How does a small protein grip a surface that offers few large side chains? The target here is a 4Fe-4S ferredoxin-type domain-containing protein from Actinomycetota; domains of this type typically use cysteines to hold iron-sulfur clusters.

Target sequence: MRVFAVTGDCAGCGACLRTCPERAIRPAPRGSPAPLVVLEDRCTGCAECAEVCPVVACVQVEEGEERD

The binder is a nanobody, and every substitution below is made in it.

Starting nanobody: QVQLQESGGGLVQPGGSLRLSCAASGDISELLLEGWYRQSPGKQRELVATIFWDGRRYHVYSVKGRFTISRENAKNAWYLQMNSLKPEDTGVYYCHAIDDDLRESWGQGTQVTVSS

Modelled complex:
Amino acid sequence: MRVFAVTGDCAGCGACLRTCPERAIRPAPRGSPAPLVVLEDRCTGCAECAEVCPVVACVQVEEGEERD
Amino acid sequence: QVQLQESGGGLVQPGGSLRLSCAASGDISELLLEGWYRQSPGKQRELVATIFWDGRRYHVYSVKGRFTISRENAKNAWYLQMNSLKPEDTGVYYCHAIDDDLRESWGQGTQVTVSS
Repeated sequence: MRVFAVTGDCAGCGACLRTCPERAIRPAPRGSPAPLVVLEDRCTGCAECAEVCPVVACVQVEEGEERD
Repeated sequence: QVQLQESGGGLVQPGGSLRLSCAASGDISELLLEGWYRQSPGKQRELVATIFWDGRRYHVYSVKGRFTISRENAKNAWYLQMNSLKPEDTGVYYCHAIDDDLRESWGQGTQVTVSS
């Protein structure tokens, strides 16, 4: 399933936060390589965040190696 | 929501320096990030620099090495030190913040003019 992620290239502009229809983008845990995290269970894969990001910090990823 | 007020703008010659300050009405230690934007005449407001809750900083390429964002949590303020100013840096500078509920706050703007 297609989902998106925020990378460490993030500039902190807030454009992705404003555009995400599911409000899936949250502050990342301390120690994360990026300042923001996308909640995969809310992400629909619409790609709006990637389209608005001025520094290409919102990228498509595959749903990870999810295991319980 | 915090309320923001800029200060420190002015007229300066090319090569000069200015230090902008943003004062916040509330505790900034709970903000996700703080930043500075600028708007030149006839152009859209653009990001200049950001400082994140964990202290990570970002500066846009055109100001990297010349501008430095910093923060003083104890004073509920953050700053933009601007060195080696160029005429293209002219514009209205706005401070910006995003809180832990992802609400945004903006200042009213302070004019910076770089002209010989």

Residues are numbered straight along each chain as shown, not by an antibody scheme. The target site combines a glycine- and cysteine-rich loop (Gly8 to Gly14), nonpolar patches at Leu17, Pro27, Pro35 and Leu36, and two positive charges, Arg18 and Arg30. The loop shows much bare backbone, which calls for hydrogen bonds; the patches call for nonpolar cover; the arginines call for negative, polar or aromatic partners. All structures and binding effects described here are computed predictions, and none has been measured at the bench.

The first candidate carries L32V and L33Y, both in CDR1. In the starting nanobody, the running best for now, Leu32 rests on the target's Pro27 and Leu33 on its Gly12. What happens when one side chain shrinks and its neighbour becomes a large aromatic? Computed binding goes down, and the starting nanobody stays the running best. The model gives no reliable placement for the new residues. Valine may cover Pro27 less well than leucine, but L33Y arrives with it, so the blame can't be divided.

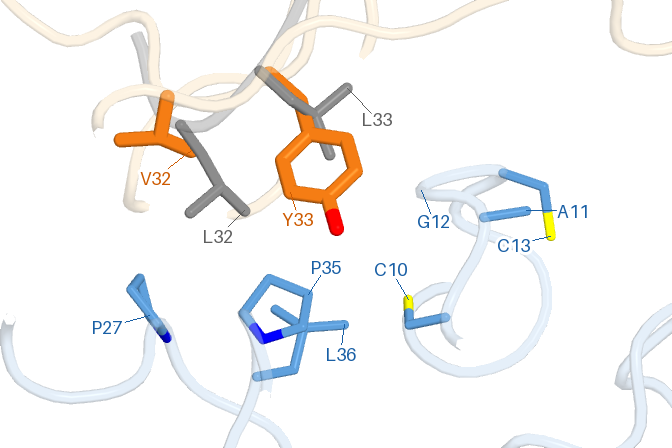
Close-up of L32V and L33Y laid onto the earlier design's pose, with old side chains gray, new ones orange and target residues including Gly12, Pro27 and Leu36 blue. Each close-up shows one of several predicted models, with close polar atoms joined by dashes; only those that persist from model to model count as bonds in the text.

Next come L33I in CDR1, F52K in CDR2, and D101N and E104L in CDR3. Leu33 touches the target's Gly12, Phe52 covers Gly12 and Pro35, Asp101 hydrogen-bonds to Arg23 through its own backbone, and Glu104 forms a salt bridge with Arg18. Can the interface absorb all four? Computed binding goes down again, and nothing is carried forward. No trustworthy pose emerges. One plausible contributor is Leu104, which has neither charge nor hydrogen-bonding group to offer Arg18.

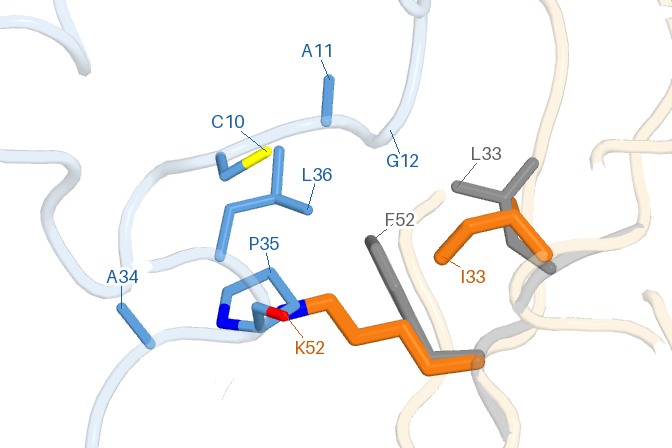
Close-up of L33I and F52K laid onto the earlier design's pose, with the target's Gly12, Pro35 and Leu36 among the residues drawn.

Now consider L32F and E34D in CDR1, W53Y in CDR2 and E104Y in CDR3. Leu32 still sits on the target's Pro27, Trp53 lies over Pro29 and Arg30, Glu104 pairs with Arg18, and Glu34 has no lasting contact. Do larger or more polar aromatics help? Computed binding stays about level, so the running best is kept. Yet the modelled contacts look richer: Phe32 spreads over Pro27, Pro35 and Leu36, Tyr53 hydrogen-bonds to the backbone of Ala28, and Tyr104 hydrogen-bonds to Arg18 and the backbone of Gly14. The contacts don't explain why this brings no gain.

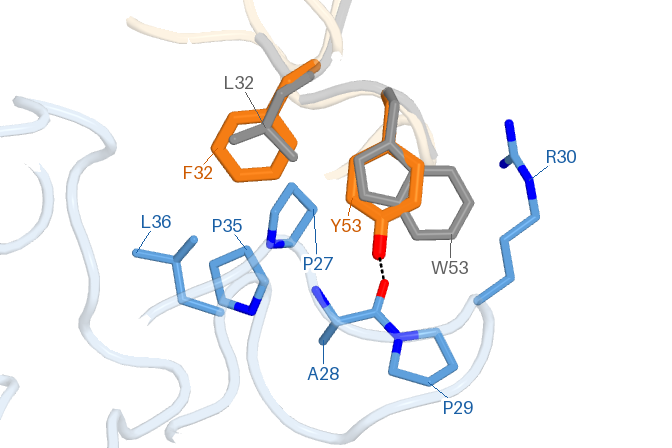
Close-up of L32F and W53Y beside the target's Pro27, Ala28, Arg30, Pro35 and Leu36.

Another candidate combines F52S, R56Y and Y58W in CDR2 with H96I in CDR3. Phe52 covers the target's Gly12 and Pro35, Tyr58 rests on Ala11, Arg56 only grazes the stretch from Ser32 to Pro35, and His96 makes no lasting contact. Which way does this remodelled CDR2 go? Computed binding goes down, and the running best is unchanged. The new residues can't be placed with confidence. Serine is small and polar, so it probably covers Pro35 poorly, though three other changes share the result.

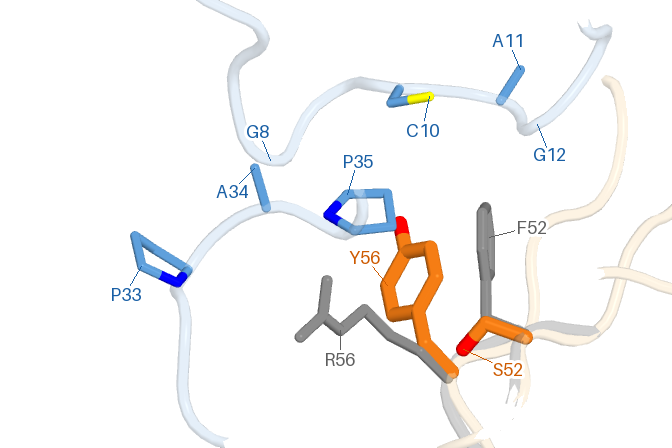
Close-up of F52S and R56Y laid onto the earlier design's pose, with the target's Gly12, Pro33 and Pro35 among the residues drawn.

L32F and W53Y return, now with Y58R in CDR2 and I98W in CDR3. Leu32 touches the target's Pro27, Trp53 covers Pro29 and Arg30, Tyr58 rests on Ala11, and Ile98 sits on Leu17. Does the new company matter? Computed binding goes up by a large margin, and this candidate becomes the running best. Arg58 now hydrogen-bonds to the backbone of Gly8 and Cys10 while still touching Ala11, and Trp98 spreads over Gly14, Leu17 and Arg18. Phe32 reaches Leu17 and Leu36 as well as Pro27, and Tyr53 hydrogen-bonds to the backbone from Ala28 to Arg30. A likely reason is that long or broad side chains suit this exposed loop, but the gain belongs to the set.

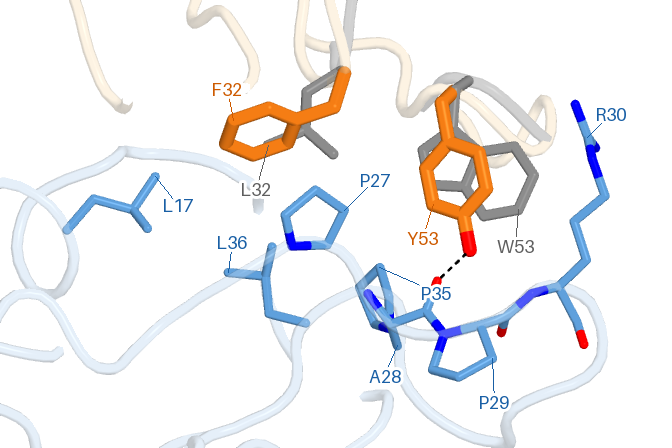
Close-up of L32F and W53Y beside the target's Leu17, Pro27, Arg30, Pro35 and Leu36.

Starting from that design, F52L trims a CDR2 side chain that covers the target's Cys10, Gly12, Pro35 and Leu36, while E104Q removes the CDR3 charge that pairs with Arg18. Are these mild swaps tolerated? Computed binding goes down sharply, and the pair is dropped. The model doesn't settle on a pose for the new residues, so the contacts leave the size of the fall unexplained.

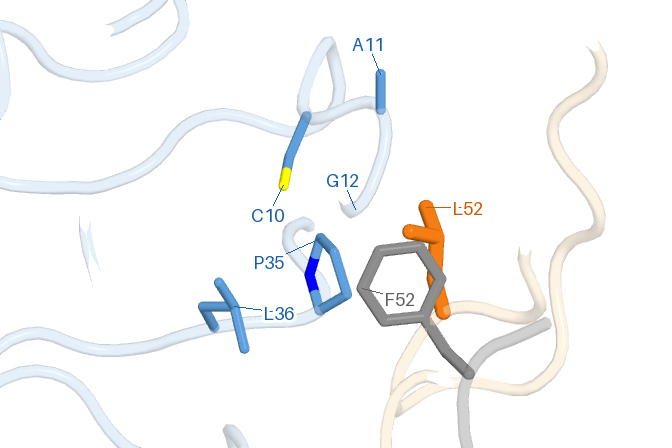
Close-up of F52L laid onto the earlier design's pose, near the target's Cys10, Gly12, Pro35 and Leu36.

What if R56V in CDR2 is joined by L102M in CDR3? Arg56 hydrogen-bonds to the backbone of the target's Ser32 and Pro33 and lies on Ala34 and Pro35; Leu102 touches Arg23 and Arg26, and its own backbone hydrogen-bonds to Arg23. Computed binding drops a long way, leaving the running best in place. Neither new residue has a dependable position. Valine's side chain cannot form hydrogen bonds, which may account for part of the loss.

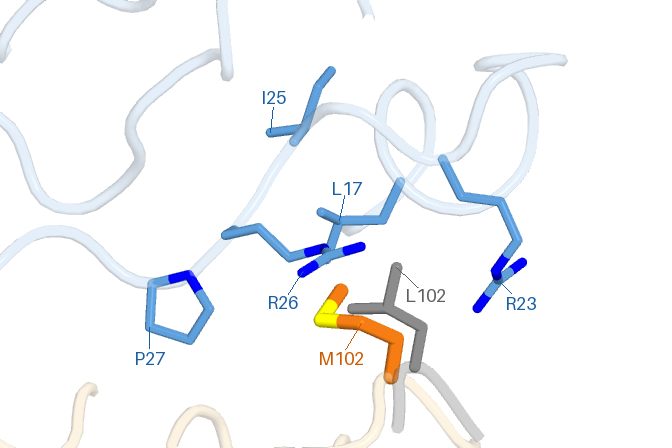
Close-up of L102M near the target's Leu17, Arg23, Arg26 and Pro27.

F52L comes back, this time beside L33T in CDR1. Leu33 rests on the target's Gly12, and Phe52 covers Cys10, Gly12, Pro35 and Leu36. Will a polar residue at 33 change the picture? Computed binding goes up, and both substitutions are carried forward. The whole pose shifts. Thr33 still touches Gly12 and now hydrogen-bonds to its backbone, while Leu52 keeps only Pro35. Elsewhere, Phe32 gains Pro35 but leaves Leu17, and Tyr37 gives up its hydrogen bond to the backbone of Cys13. Threonine's added hydrogen bond is a plausible benefit, though F52L came with it.

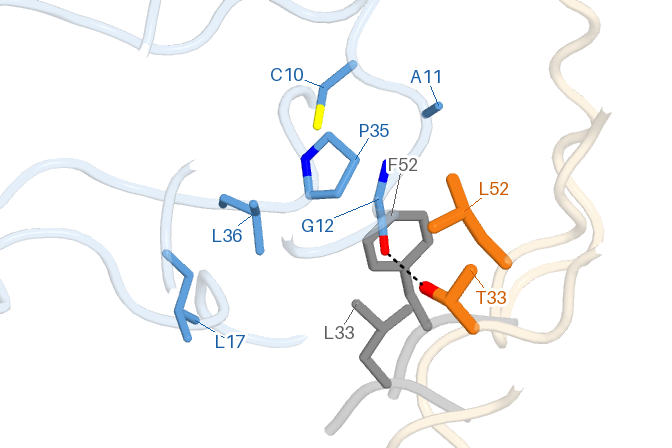
Close-up of L33T and F52L near the target's Gly12, Leu17, Pro35 and Leu36.

The next pair is L31Y in CDR1 and W98F in CDR3. Leu31 only brushes the target's Arg30. Trp98 hydrogen-bonds to the backbone of Gly12 and Cys13 and covers both, along with Gly14, Leu17, Pro27 and Leu36. Can a smaller aromatic do the same work? Computed binding goes far down, and Trp98 stays. Phe98 touches only Cys13 and Gly14, and Tyr31 finds no lasting partner. Phenylalanine is smaller and has no hydrogen-bonding group in its side chain, which probably matters here.

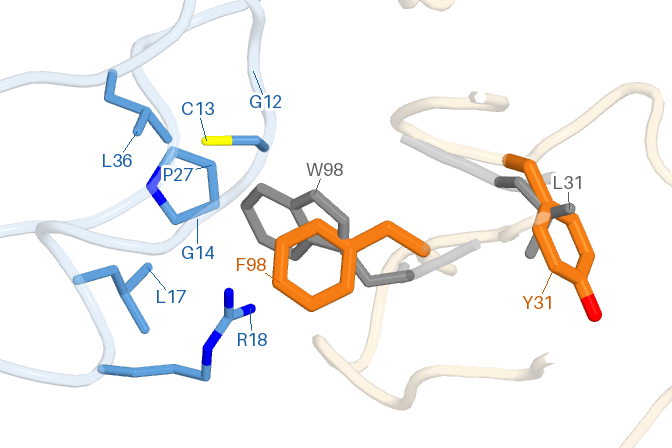
Close-up of L31Y and W98F near the target's Gly12, Cys13, Leu17, Pro27 and Leu36.

Suppose L52F and Y53W restore the starting residues at two CDR2 positions. In the running best, Leu52 sits on the target's Pro35, while Tyr53 lies on Arg30 and hydrogen-bonds to the backbone of Gly31. Is the way back open? Computed binding falls heavily, so neither is kept. No firm placement is available for either residue. In the shifted pose the larger side chains may simply fit less well, but this is a guess.

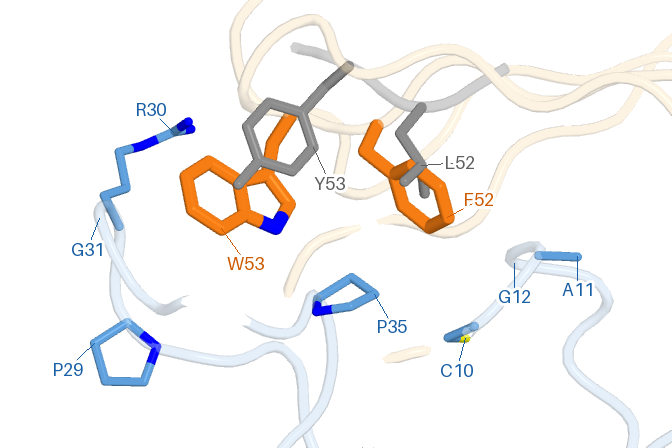
Close-up of L52F and Y53W near the target's Gly12, Arg30, Gly31 and Pro35.

L52F appears again, now with F32D in CDR1. Phe32 covers the target's Pro27, Pro35 and Leu36, and Leu52 touches Pro35. How does a negative charge fare at position 32? Computed binding goes down by a wide margin, and the running best holds. The modelled position of the new residues is unreliable. A charged aspartate is a poor match for a nonpolar patch, a probable part of the cause.

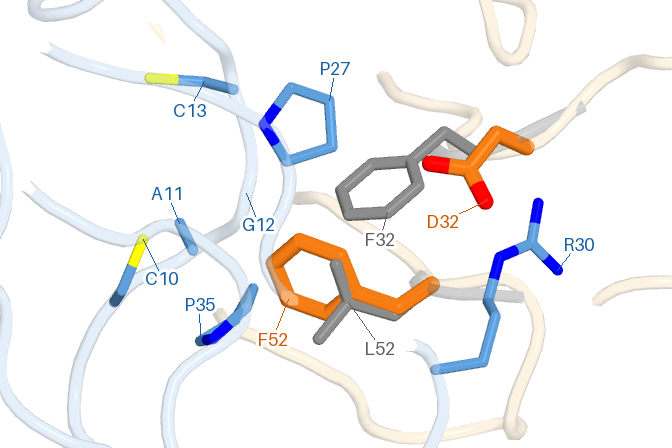
Close-up of F32D and L52F laid onto the earlier design's pose, with the target's Gly12, Pro27 and Pro35 among the residues drawn.

L31Y also returns, with Y53Q. Leu31 barely meets the target's Arg30; Tyr53 lies on Arg30 and hydrogen-bonds to the backbone of Gly31. Can glutamine stand in for tyrosine? Computed binding goes down, and the pair is set aside. Neither Tyr31 nor Gln53 makes a lasting contact. Asp100 also loses its salt bridge with Arg30, and Leu102 leaves Pro27. Glutamine has no aromatic ring to lay over Arg30, which may be one reason.

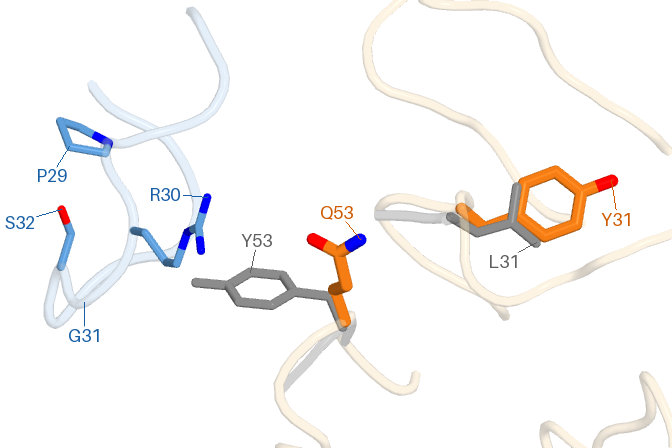
Close-up of L31Y and Y53Q near the target's Pro29, Arg30, Gly31 and Ser32.

A broader change brings F32A in CDR1 with Y53W, R56T and R58S in CDR2. Phe32 covers the target's Pro27, Pro35 and Leu36; Tyr53 holds Arg30 and the backbone of Gly31; Arg56 hydrogen-bonds to the backbone of Pro33; Arg58 does the same at Gly8 and Cys10 and rests on Ala11. Do these jobs survive? Computed binding goes steeply down, and all four are discarded. The new contacts can't be read with confidence. The short side chains at 32, 56 and 58 probably reach too little of the target.

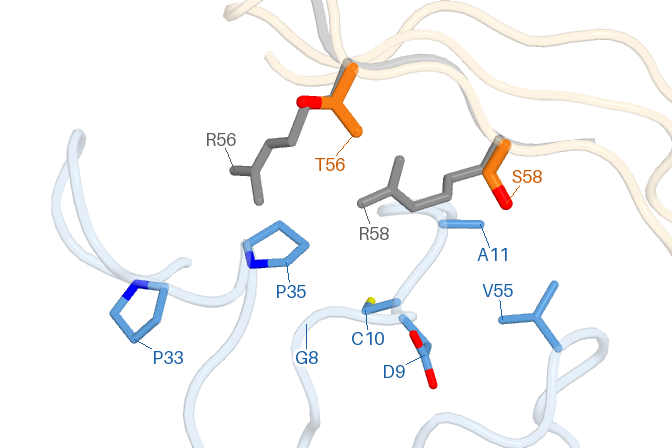
Close-up of R56T and R58S near the target's Gly8, Cys10, Ala11 and Pro33.

In CDR3, D100W and E104Q remove two negative charges. Asp100 forms a salt bridge with the target's Arg30, and Glu104 another with Arg18. Is the loss of both affordable? Computed binding goes up, and this candidate becomes the running best. Trp100 now covers Pro27 and Arg30, and Gln104 still touches Arg18 and hydrogen-bonds to it. The broad aromatic surface of tryptophan may repay the lost charge at 100, although the two changes are not separated.

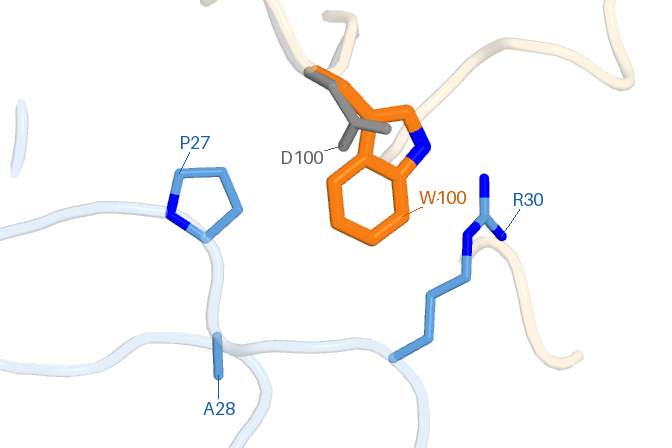
Close-up of D100W near the target's Pro27, Ala28 and Arg30.

What follows from T33L, L52F, R58Y and W98I together? Thr33 hydrogen-bonds to the backbone of the target's Gly12, Leu52 sits on Pro35, Arg58 hydrogen-bonds to the backbone of Gly8 and Cys10, and Trp98 spans the loop from Gly12 to Gly14 and the patch beyond. Computed binding goes far down, and the running best stays. Phe52 covers Ala11, Gly12 and Pro35, and Tyr58 reaches Ala11 and Val55, but Leu33 only touches Gly12 and Ile98 has no lasting contact. Losing the breadth and hydrogen bonding of Trp98 likely contributes.

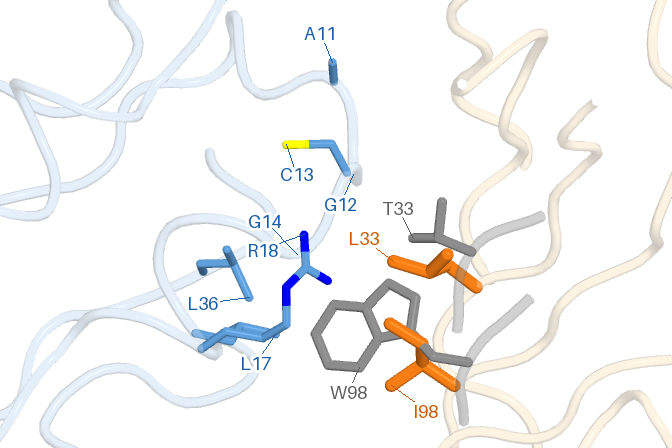
Close-up of T33L and W98I near the target's Gly12, Cys13, Gly14, Leu17 and Leu36.

L52R and R58T in CDR2 now join W100G and L102I in CDR3. Leu52 rests on the target's Pro35, Arg58 hydrogen-bonds to the backbone of Gly8 and Cys10, Trp100 covers Pro27 and Arg30, and Leu102 touches Leu17 and Pro27. Can an arginine at 52 make up for one lost at 58? Computed binding drops far below the running best, which is retained. Arg52 does hydrogen-bond to the backbone of Cys10, and Arg56 pairs with Asp9, but Thr58 keeps only Ala11 and Ile102 has no steady partner. Glycine has no side chain with which to cover Pro27 and Arg30, a likely part of the loss.

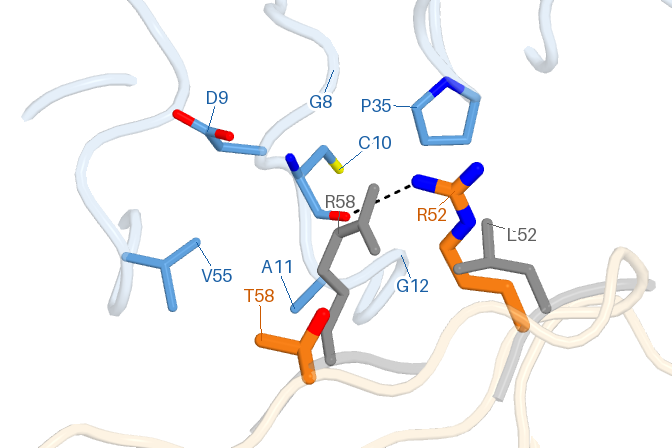
Close-up of L52R and R58T near the target's Gly8, Cys10, Ala11 and Pro35.

W100D restores the earlier aspartate, while Q104T tries a shorter polar residue. Trp100 covers the target's Pro27 and Arg30, and Gln104 hydrogen-bonds to Arg18. Does the returning charge pay? Computed binding goes down, and Trp100 and Gln104 remain. Asp100 regains its salt bridge with Arg30, but Thr104 has only a marginal touch on Arg18, perhaps because it is too short.

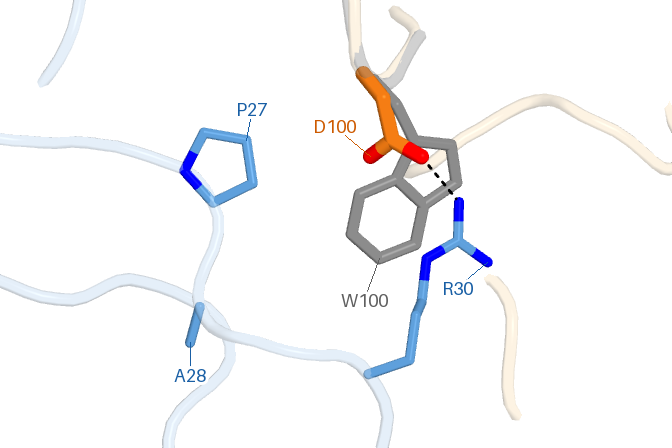
Close-up of W100D near the target's Pro27, Ala28 and Arg30.

F32V in CDR1 is paired with R56V in CDR2. Phe32 covers the target's Pro27, Pro35 and Leu36, and Arg56 hydrogen-bonds to the backbone of Ser32 and Pro33. Is valine enough at either place? Computed binding goes far down, and the running best is untouched. Neither valine keeps a steady contact, and the disturbance spreads: Tyr53 loses its hydrogen bond at Gly31, Trp98 leaves Gly12 and Trp100 leaves Arg30. Valine's small, nonpolar side chain probably can't replace either residue.

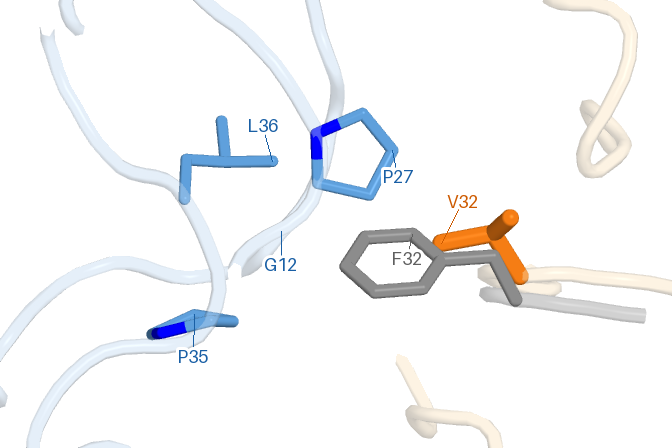
Close-up of F32V near the target's Gly12, Pro27, Pro35 and Leu36.

Which design stands at the end? It is the one that gained D100W and E104Q, on top of L32F, L33T, F52L, W53Y, Y58R and I98W. Its computed binding is far above that of the starting nanobody, and its interface is modelled with confidence.

Final nanobody: QVQLQESGGGLVQPGGSLRLSCAASGDISELFTEGWYRQSPGKQRELVATILYDGRRRHVYSVKGRFTISRENAKNAWYLQMNSLKPEDTGVYYCHAWDWDLRQSWGQGTQVTVSS

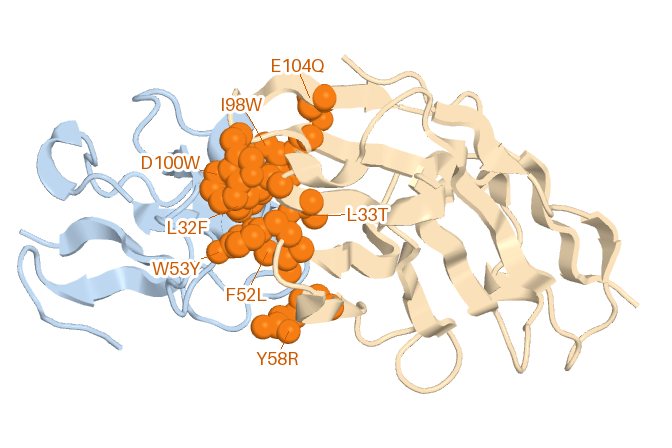
The whole final complex, with the target pale blue, the binder pale orange and the side chains that differ from the start shown as orange spheres.

What, then, does this target want from a binder? The predictions favor a broad aromatic at 98: tryptophan both covers the loop and hydrogen-bonds to its backbone, and candidates with phenylalanine or isoleucine there fall far. At 32 they favor phenylalanine over the target's Pro27, Pro35 and Leu36; valine, alanine and aspartate all appear in losing candidates.

For the bare backbone, they favor arginine at 58, reaching Gly8 and Cys10, and at 56, reaching Ser32 and Pro33. Every replacement tried for either arginine accompanies a fall. Threonine at 33 suits Gly12, where it adds a hydrogen bond that leucine lacks.

Around the target's arginines, tyrosine at 53 and tryptophan at 100 do well against Arg30, and glutamine at 104 serves Arg18 in the final setting. Leucine is the favored residue at 52, beside Pro35, and at 102, near Leu17 and Pro27. Context matters, though: F52L and E104Q fail together early on, yet each later belongs to a candidate that gains.

The things to avoid are small side chains where breadth is needed, charge on the nonpolar patch, and nonpolar replacements for the arginines that hold the backbone. Most substitutions were tried in company, so these are leanings for whole combinations, not proven effects of single residues.